# A nanobody against a Bacillota N-acetyltransferase

The target is an N-acetyltransferase from Bacillota, or possibly one domain of it: MRFPILETKRLKLIEITHQHLDSIFSILSLEEVTKYYGTDPFILPAEATKLIDMYHKNFHEKRGIRWGIKLKENQKIIGTIGLNALQLNNKRAEIGYELHPSYWRNGFATEALKEVLNFSFEQLDLHRVGAVVYPENTVSLNLLKKLGFTNEGLLRDYIYQNKQSHDTYVLSLLKHEWEKSQVK

The starting binder is a nanobody: EVQLVESGGGLVQPGGSLRLSCAASGFTLSLNMMSWVRQAPGKGLEWIGRIAFFGTTYYNPSLKSLVTISRDNSKNTLYLQMNSLRAEDTATYYCATRIQDSEDLEYKDYWGQGTTVTVSS

This is the structural model for those sequences.
């Protein structure tokens, strides 16, 4: 099964392989990146190796797709984006993403999200894309709201991180809502 | 250049079977949702079904028992198997897709020229 490479004006969304280990490690070793990710910053490169292996396993098992976000300008991996909890039989998945802080506030997350949403609805024929977001992650909440996501409510004690449970919001975007927003 | 070419149409008797092919070039068929659509003489377009990225197929409910969509990724070819054909299945059959243009990055619709099936005794 071939990995789907996606392209935008400034970005190429590529398969993450072990050749990208240093990039993945450097991004996920940063506390400001992992604060709302649901895990601690990576300390050991072996943690990034494990994550890359999990991405490959999930893709082959049709449980998820995770892209490396490559910036065309400098050919660097600046983050990751993808679909978790992919359930083709229920036509749904959850979207997640992170960027290296040097590339925040340049519209790269929005650009990547739009392309992954297009793939999700047009190529995977999903009817729902969800997101689980810490209430304190207002940047992500505002970005998803601008993309047309609906906040469906609060999940109490949904994520366990740093020895305590945390509430999260659950948001969603439906295929027919996405199609309306694509009026040309 | 993106191109879709349908083939395999012709004259068939009622109750018969026919397999149509759609040869794709200029893109990877397995990476894109592919659709079959038909147009009977003097009628509008009727969606038959589609095959999604992971190979899941979806059909027009009125045609579901009569058609099967498949693909051969090694030949970059889409298929439509039709069984128990009736006179009302007489139509021009098209394959179609929507893919991102490599130059302007806009999504564009691509259609084949069609292949004609006539069901007549």
């Amino acid at each position: 099964m071939r990995f789907p490479i996606l392209e935008t004006k400034r970005l190429k969304l590529i398969e993450i392989t072990h050749q990208h280990l240093d990039s993945i490690f450097s991004i996920l070793s940063l506390e400001e990146v992992t604060k709302y990710y649901g895990t601690d910053p990576f300390i050991l490169p072996a943690e990034a190796t494990k994550l890359i292996d999990m991405y490959h396993k999930n893709f082959h098992e049709k449980r998820g797709i995770r892209w490396g976000i490559k910036l065309k300008e400098n050919q660097k991996i600046i983050g990751t984006i993808g679909l978790n909890a992919l359930q083709l039989n229920n036509k749904r998945a959850e979207i997640g993403y992170e960027l290296h802080p040097s590339y925040w506030r340049n519209g790269f997350a929005t650009e990547a999200l739009k392309e992954v949403l297009n793939f999700s609805f047009e190529q995977l024929d999903l009817h729902r894309v969800g997101a689980v977001v810490y209430p304190e992650n207002t940047v992500s909440l505002n970005l998803l709201k601008k993309l047309g996501f609906t906040n469906e409510g609060l999940l109490r004690d949904y994520i366990y991180q740093n020895k305590q449970s945390h509430d999260t919001y659950v948001l969603s975007l439906l295929k027919h809502e996405w199609e309306k927003s694509q009026v040309k | 250049e993106v191109q879709l070419v349908e083939s395999g149409g012709g004259l068939v008797q009622p109750g018969g079977s026919l397999r149509l092919s759609c040869a794709a070039s200029g893109f990877t068929l397995s990476l894109n949702m592919m659709s079959w659509v038909r147009q009977a003489p003097g009628k509008g377009l009727e969606w038959i079904g589609r095959i999604a990225f992971f190979g899941t197929t979806y059909y027009n409910p009125s045609l579901k028992s009569l058609v099967t969509i498949s693909r051969d990724n090694s030949k970059n070819t889409l298929y439509l198997q039709m069984n128990s054909l009736r006179a009302e299945d007489t139509a021009t059959y098209y394959c179609a897709t929507r893919i991102q243009d490599s130059e302007d990055l806009e999504y564009k619709d691509y259609w084949g020229q069609g292949t004609t099936v006539t069901v007549s005794s």

The site on the target combines a largely hydrophobic patch (Met1, Pro4, Phe59, Ile65, Leu86, Leu88, Phe119, Leu124) with polar and charged neighbors, including Arg2, Glu7, Lys91, Glu115, Gln123 and Asp125. Numbering is sequential along each chain and follows no antibody scheme.

None of these binders has been made or assayed; structures and binding effects alike are predictions. Each round is compared with the parent sequence, the best design so far.

1. The binder's swaps are methionine 33 to threonine in CDR1, with arginine 50 to serine and tyrosine 58 to valine in CDR2. All three original residues touch target Asp125, the arginine through a salt bridge; the methionine also meets target Gln123, and the tyrosine target Lys91. With these swaps installed, the nanobody is predicted to be a far inferior binder. No reliable pose emerges. Shortening three neighbors together may remove too much support.

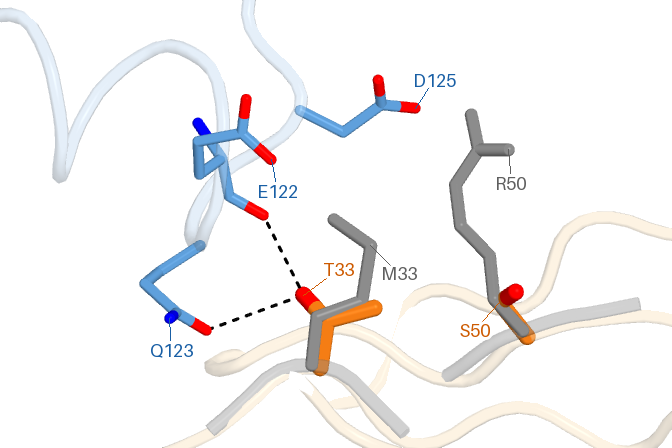
Methionine 33 to threonine and arginine 50 to serine near target Glu122, Gln123 and Asp125, with old side chains gray, new ones orange and target residues blue. Here and below, any dashes link polar atoms that lie close in one sampled model; the text follows the consensus of the predictions, so the two can differ.

2. CDR1 takes threonine 28 to aspartate and methionine 33 to alanine. The threonine hydrogen-bonds to target Arg2, and the methionine rests against target Gln123 and Asp125. The thing to know about this pair is that it strengthens the modelled interaction, and it enters the parent sequence. Binder Asp28 forms a salt bridge with target Arg2, Ala33 keeps a backbone hydrogen bond to target Gln123, and binder Arg50 gains one to the backbone of target Glu122. Charge pairing, reduced crowding or both may contribute.

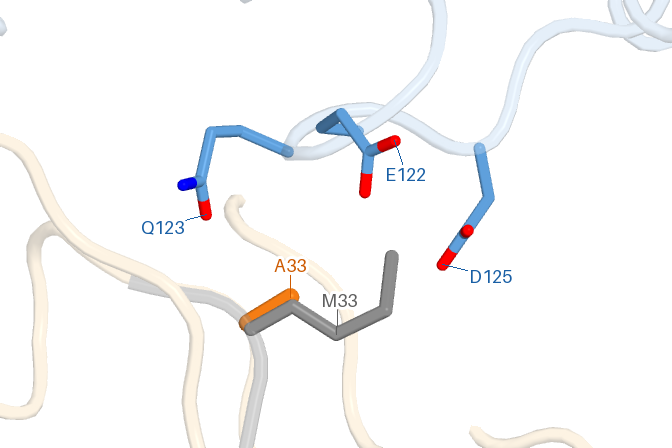
Methionine 33 to alanine near target Glu122, Gln123 and Asp125.

3. Aspartate 28 to tryptophan accompanies leucine 105 to lysine in CDR3. The aspartate pairs with target Arg2, while the leucine lies against target Glu7 and Thr8. Predicted binding after these swaps is far weaker. The binder cannot be placed with confidence, so added bulk and added charge both remain possible causes.

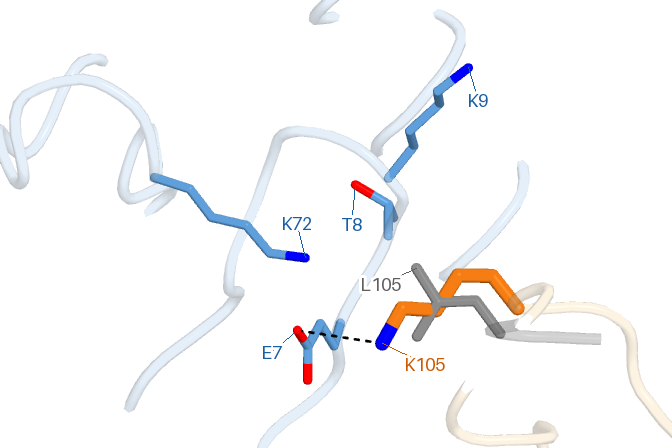
Leucine 105 to lysine near target Glu7, Thr8, Lys9 and Lys72.

4. Each CDR takes a swap: leucine 31 to tyrosine, phenylalanine 54 to glutamate and glutamine 100 to tyrosine. The leucine touches target Arg2, and the glutamine hydrogen-bonds to the backbone of target Glu7. The phenylalanine nestles among target Met1, Phe59, Lys62, Ile65, Leu86, Leu88 and Leu124. The computed effect on binding is severely detrimental, leaving no dependable pose. The cost of stripping water from a carboxylate in such oily surroundings is a plausible cause, though not an isolated one.

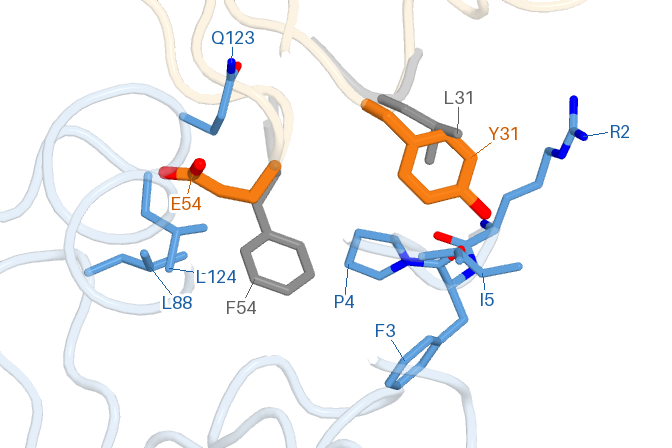
Phenylalanine 54 to glutamate and leucine 31 to tyrosine, overlaid on the parent pose near target Arg2, Pro4, Leu88 and Leu124.

5. Serine 30 to glycine and asparagine 32 to tyrosine alter CDR1 residues that only graze target Arg2 and Gln123, respectively. The binder bearing them is expected to engage the target about as tightly as the parent sequence, which stays. The glycine makes no lasting contact, and the tyrosine leans on target Gln123. Both positions seem peripheral, unless their effects cancel.

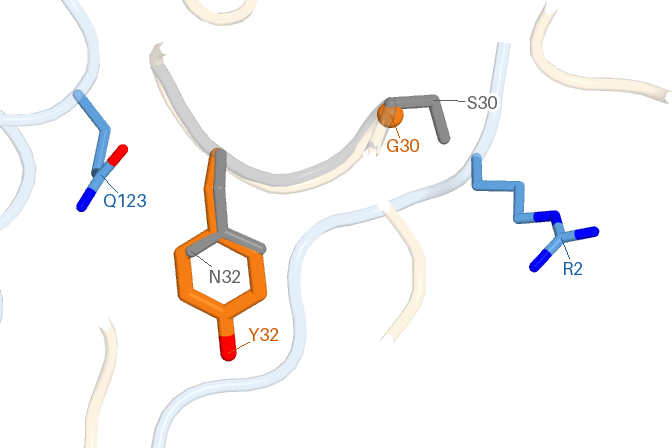
Asparagine 32 to tyrosine and serine 30 to glycine near target Arg2 and Gln123.

6. CDR3 takes arginine 98 to alanine and tyrosine 107 to glycine. The arginine's backbone hydrogen-bonds to target Gln123; the tyrosine lies against target Glu115 and Asn118, hydrogen-bonding to both. With these swaps installed, the nanobody should prove a much poorer binder, by prediction. No trustworthy pose remains. Losing two large side chains and adding a flexible glycine may unsettle the loop.

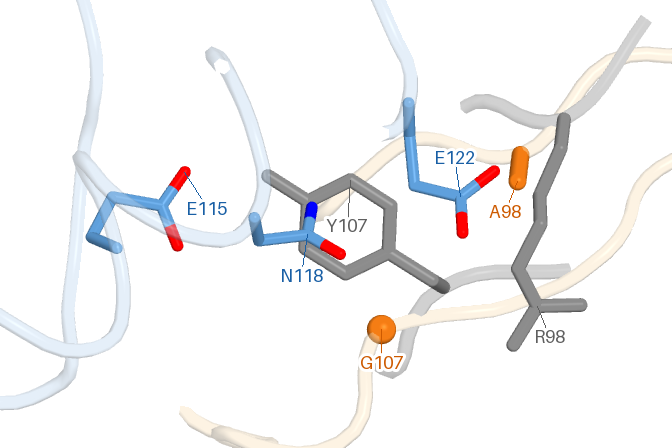
Tyrosine 107 to glycine and arginine 98 to alanine near target Glu115, Asn118 and Glu122.

7. Arginine 98 to isoleucine comes with glutamine 100 to arginine. The old residues hydrogen-bond to target Gln123 and Glu7, respectively. The thing to know about these swaps is that they greatly weaken the predicted interaction. There is no settled pose to explain why, although a branched isoleucine might distort the base of CDR3.

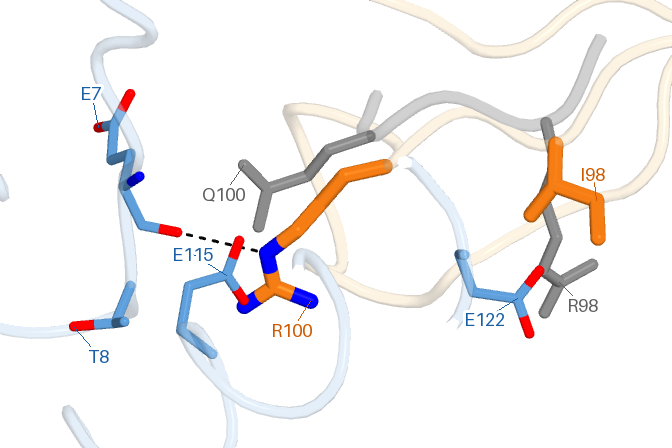
Glutamine 100 to arginine and arginine 98 to isoleucine near target Glu7, Glu115 and Glu122.

8. The swaps are arginine 98 to lysine and leucine 105 to glutamate, at the backbone bond to target Gln123 and the contact with target Glu7 and Thr8. Modelled binding afterward is far weaker, and the pose is uncertain. The glutamate may be repelled by target Glu7, or lysine may be an inadequate substitute for arginine despite sharing its charge.

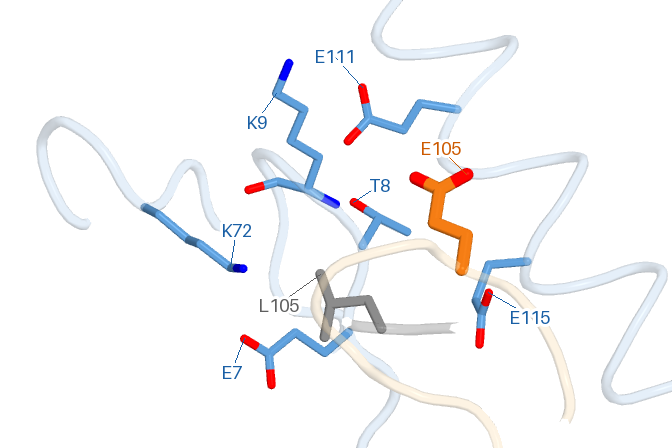
Leucine 105 to glutamate, overlaid on the parent pose near target Glu7, Thr8, Lys9 and Glu115.

9. Asparagine 32 to serine joins phenylalanine 53 to glutamine in CDR2. The asparagine brushes target Gln123. The phenylalanine presses against target Met1, Pro4, Phe59, Phe119, Gln123 and Leu124, and its backbone hydrogen-bonds to that of Gln123. The predicted effect on binding is strongly detrimental. No convincing pose emerges, but the lost aromatic packing is the likelier cause.

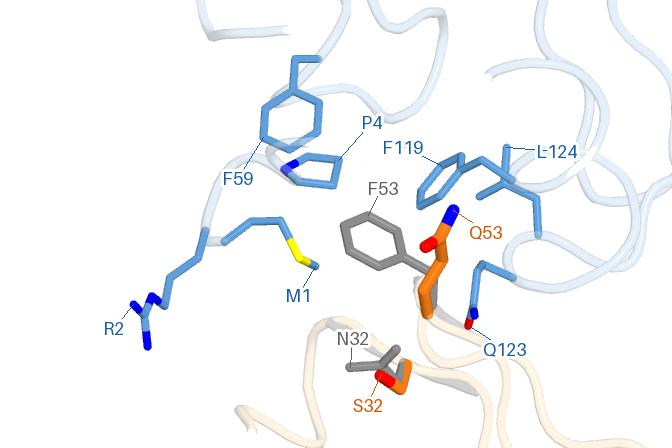
Phenylalanine 53 to glutamine and asparagine 32 to serine, overlaid on the parent pose near target Pro4, Phe59, Phe119 and Gln123.

10. Tyrosine 58 to serine and tyrosine 107 to threonine replace one ring on target Lys91 and Asp125 and another on target Glu115 and Asn118. The binder bearing them is modelled to engage the target about as tightly as the parent sequence, which is retained. Both small residues scarcely reach the target, while binder Arg98 gains packing and a salt bridge with target Glu122, perhaps in compensation.

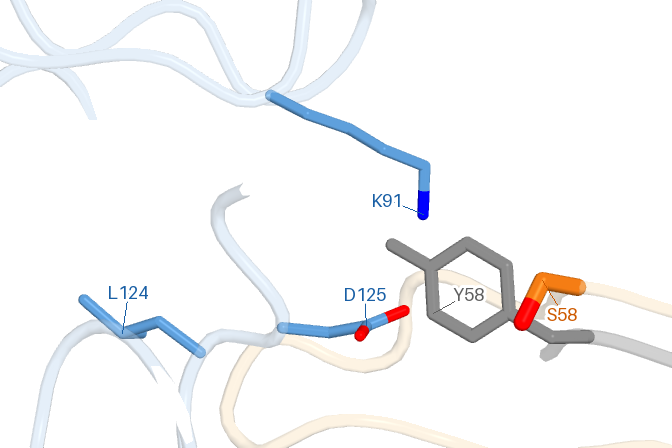
Tyrosine 58 to serine near target Lys91, Leu124 and Asp125.

11. CDR1 takes leucine 31 to histidine and asparagine 32 to serine. The leucine rests on target Arg2, and the asparagine skims target Gln123. With these installed, the nanobody is predicted to be an inferior binder. The histidine touches target Arg2 and Pro4 and hydrogen-bonds to the backbone of target Phe3; the serine stays marginal. These contacts do not explain the loss.

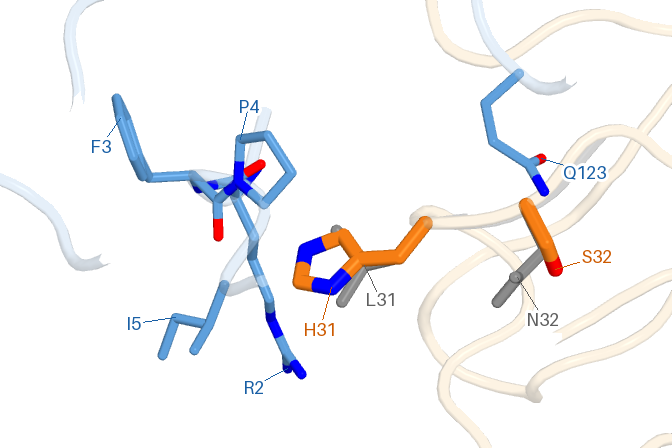
Leucine 31 to histidine and asparagine 32 to serine near target Arg2, Phe3, Pro4 and Gln123.

12. Aspartate 28 to isoleucine accompanies tyrosine 58 to glutamate. The aspartate pairs with target Arg2, and the tyrosine covers target Lys91 and Asp125. The thing to know about this pair is that it strengthens the computed interaction, and both swaps are kept. Binder Ile28 lies against target Arg2, binder Glu58 forms a salt bridge with target Lys91 despite the like charge of nearby Asp125, and binder Thr56 now meets target Leu88. The new packing and pairing apparently outweigh the surrendered salt bridge.

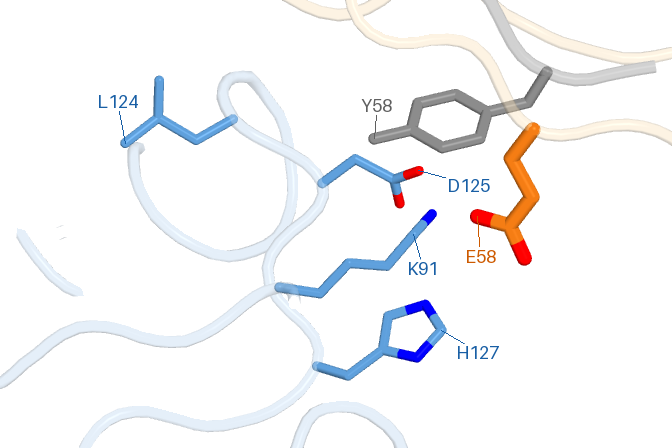
Tyrosine 58 to glutamate near target Lys91, Asp125 and His127.

13. The swaps are isoleucine 28 to glutamine, phenylalanine 53 to histidine and tyrosine 107 to glutamine. On the target, the old residues touch Arg2, the hydrophobic patch, and Glu115 with Asn118, respectively. Expected binding after these swaps is far weaker, with no reliable pose. Histidine, though aromatic, may be too polar for the patch; the other swaps may also contribute.

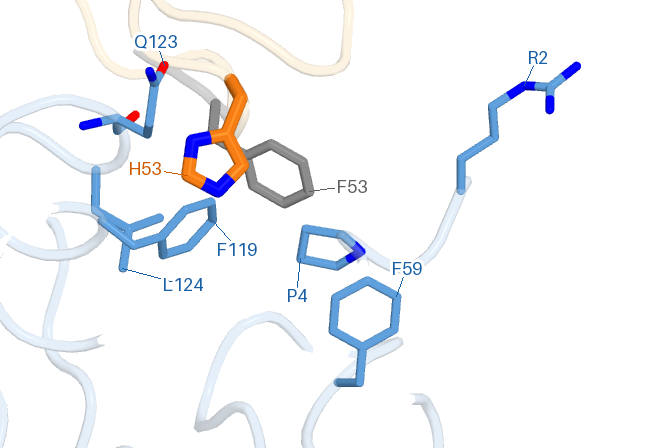
Phenylalanine 53 to histidine, overlaid on the parent pose near target Pro4, Phe59, Phe119 and Leu124.

14. Leucine 31 to tyrosine comes with phenylalanine 53 to threonine. The leucine touches target Arg2 and Pro4, beside the phenylalanine's seat on the hydrophobic patch. The modelled effect on binding is sharply detrimental, and placement becomes uncertain. Threonine probably cannot fill the ring's space, although this tyrosine also features in the loss of round 4.

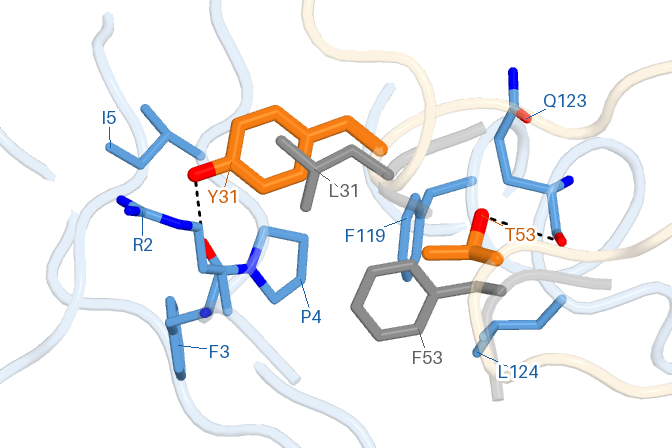
Phenylalanine 53 to threonine and leucine 31 to tyrosine near target Arg2, Pro4, Phe119 and Leu124.

15. Asparagine 32 to tyrosine joins isoleucine 99 to lysine and glutamine 100 to lysine in CDR3. The asparagine grazes target Gln123, the isoleucine has no persistent contact, and the glutamine bonds to the backbone of target Glu7. The binder bearing all three is predicted to engage the target more tightly than the parent sequence, and replaces it. Binder Lys100 keeps the hydrogen bond and adds a salt bridge to target Glu115, while the other two make little or no contact. That bridge plausibly helps, but no variant isolates it, and arginine here did not rescue round 7.

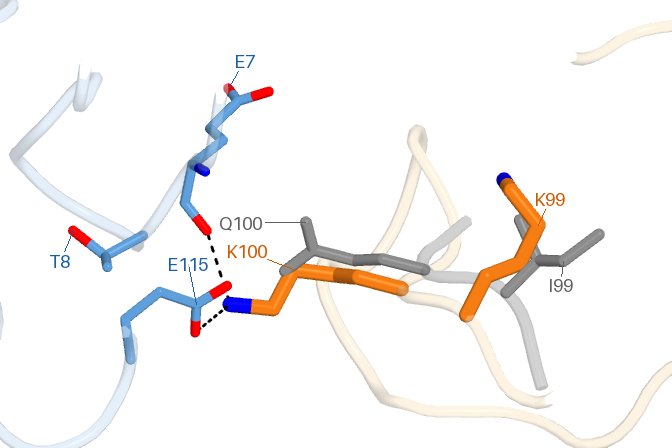
Glutamine 100 to lysine and isoleucine 99 to lysine near target Glu7, Thr8 and Glu115.

16. CDR2 takes arginine 50 to histidine and phenylalanine 54 to glutamate. The arginine now sits near the like charge of target Lys175; the phenylalanine occupies the hydrophobic patch, its backbone bonded to target Lys62. With these installed, the nanobody is expected to be a far inferior binder. No credible pose results. As in round 4, a charge among nonpolar residues is the likely problem.

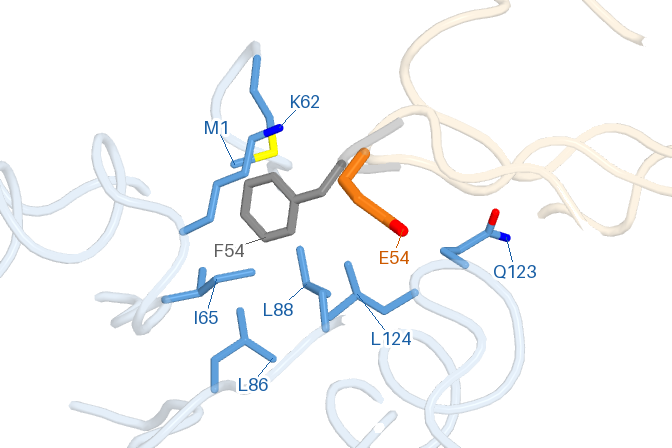
Phenylalanine 54 to glutamate near target Ile65, Leu86, Leu88 and Leu124.

17. Isoleucine 28 to glutamine and phenylalanine 54 to asparagine alter the contacts with target Arg2 and the hydrophobic patch. The thing to know about these swaps is that they greatly weaken the predicted interaction. The pose is again unresolved. Because asparagine is neutral, losing the ring may be harmful in itself, though the glutamine could share responsibility.

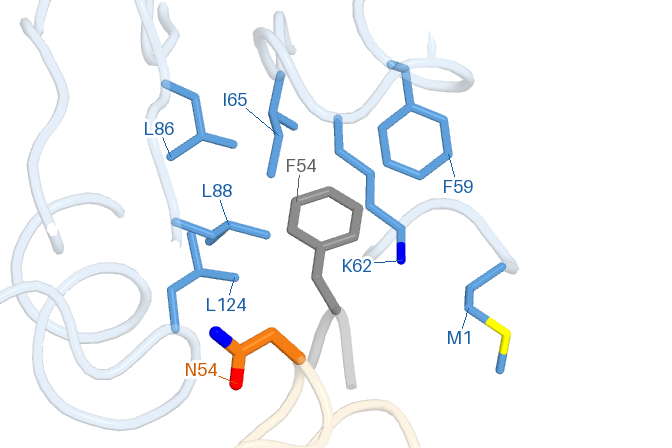
Phenylalanine 54 to asparagine near target Phe59, Ile65, Leu86 and Leu88.

The best design comes from round 15: EVQLVESGGGLVQPGGSLRLSCAASGFILSLYAMSWVRQAPGKGLEWIGRIAFFGTTEYNPSLKSLVTISRDNSKNTLYLQMNSLRAEDTATYYCATRKKDSEDLEYKDYWGQGTTVTVSS

It carries Ile28, Tyr32, Ala33, Glu58, Lys99 and Lys100 as its changes. Its predicted binding is far better than the starting nanobody's, with moderate confidence in the modelled interface.

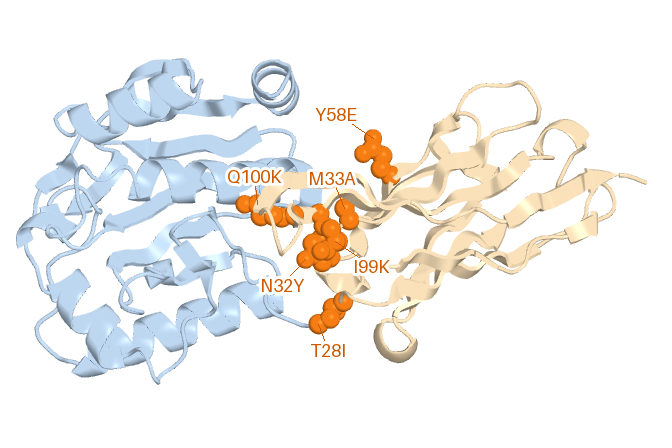
The final complex, with the target pale blue, the binder pale orange and side chains that differ from the start as orange spheres.

The predictions favor a binder that sets Phe53 and Phe54 on the target's hydrophobic patch and holds target Gln123 through the backbones of positions 33, 53 and 98. Around this core they favor isoleucine 28 and leucine 31 against target Arg2, a small residue at 33, glutamate 58 facing target Lys91 and lysine 100 facing target Glu115, although each preference is inferred from combined swaps. The tyrosine rings at 58 and 107 appear replaceable. The changes to avoid are polar or charged residues at 53 and 54 and, less certainly, replacement of binder Arg50 or Arg98 or a charge at 105, since every variant with such a change suffers a large loss in predicted binding.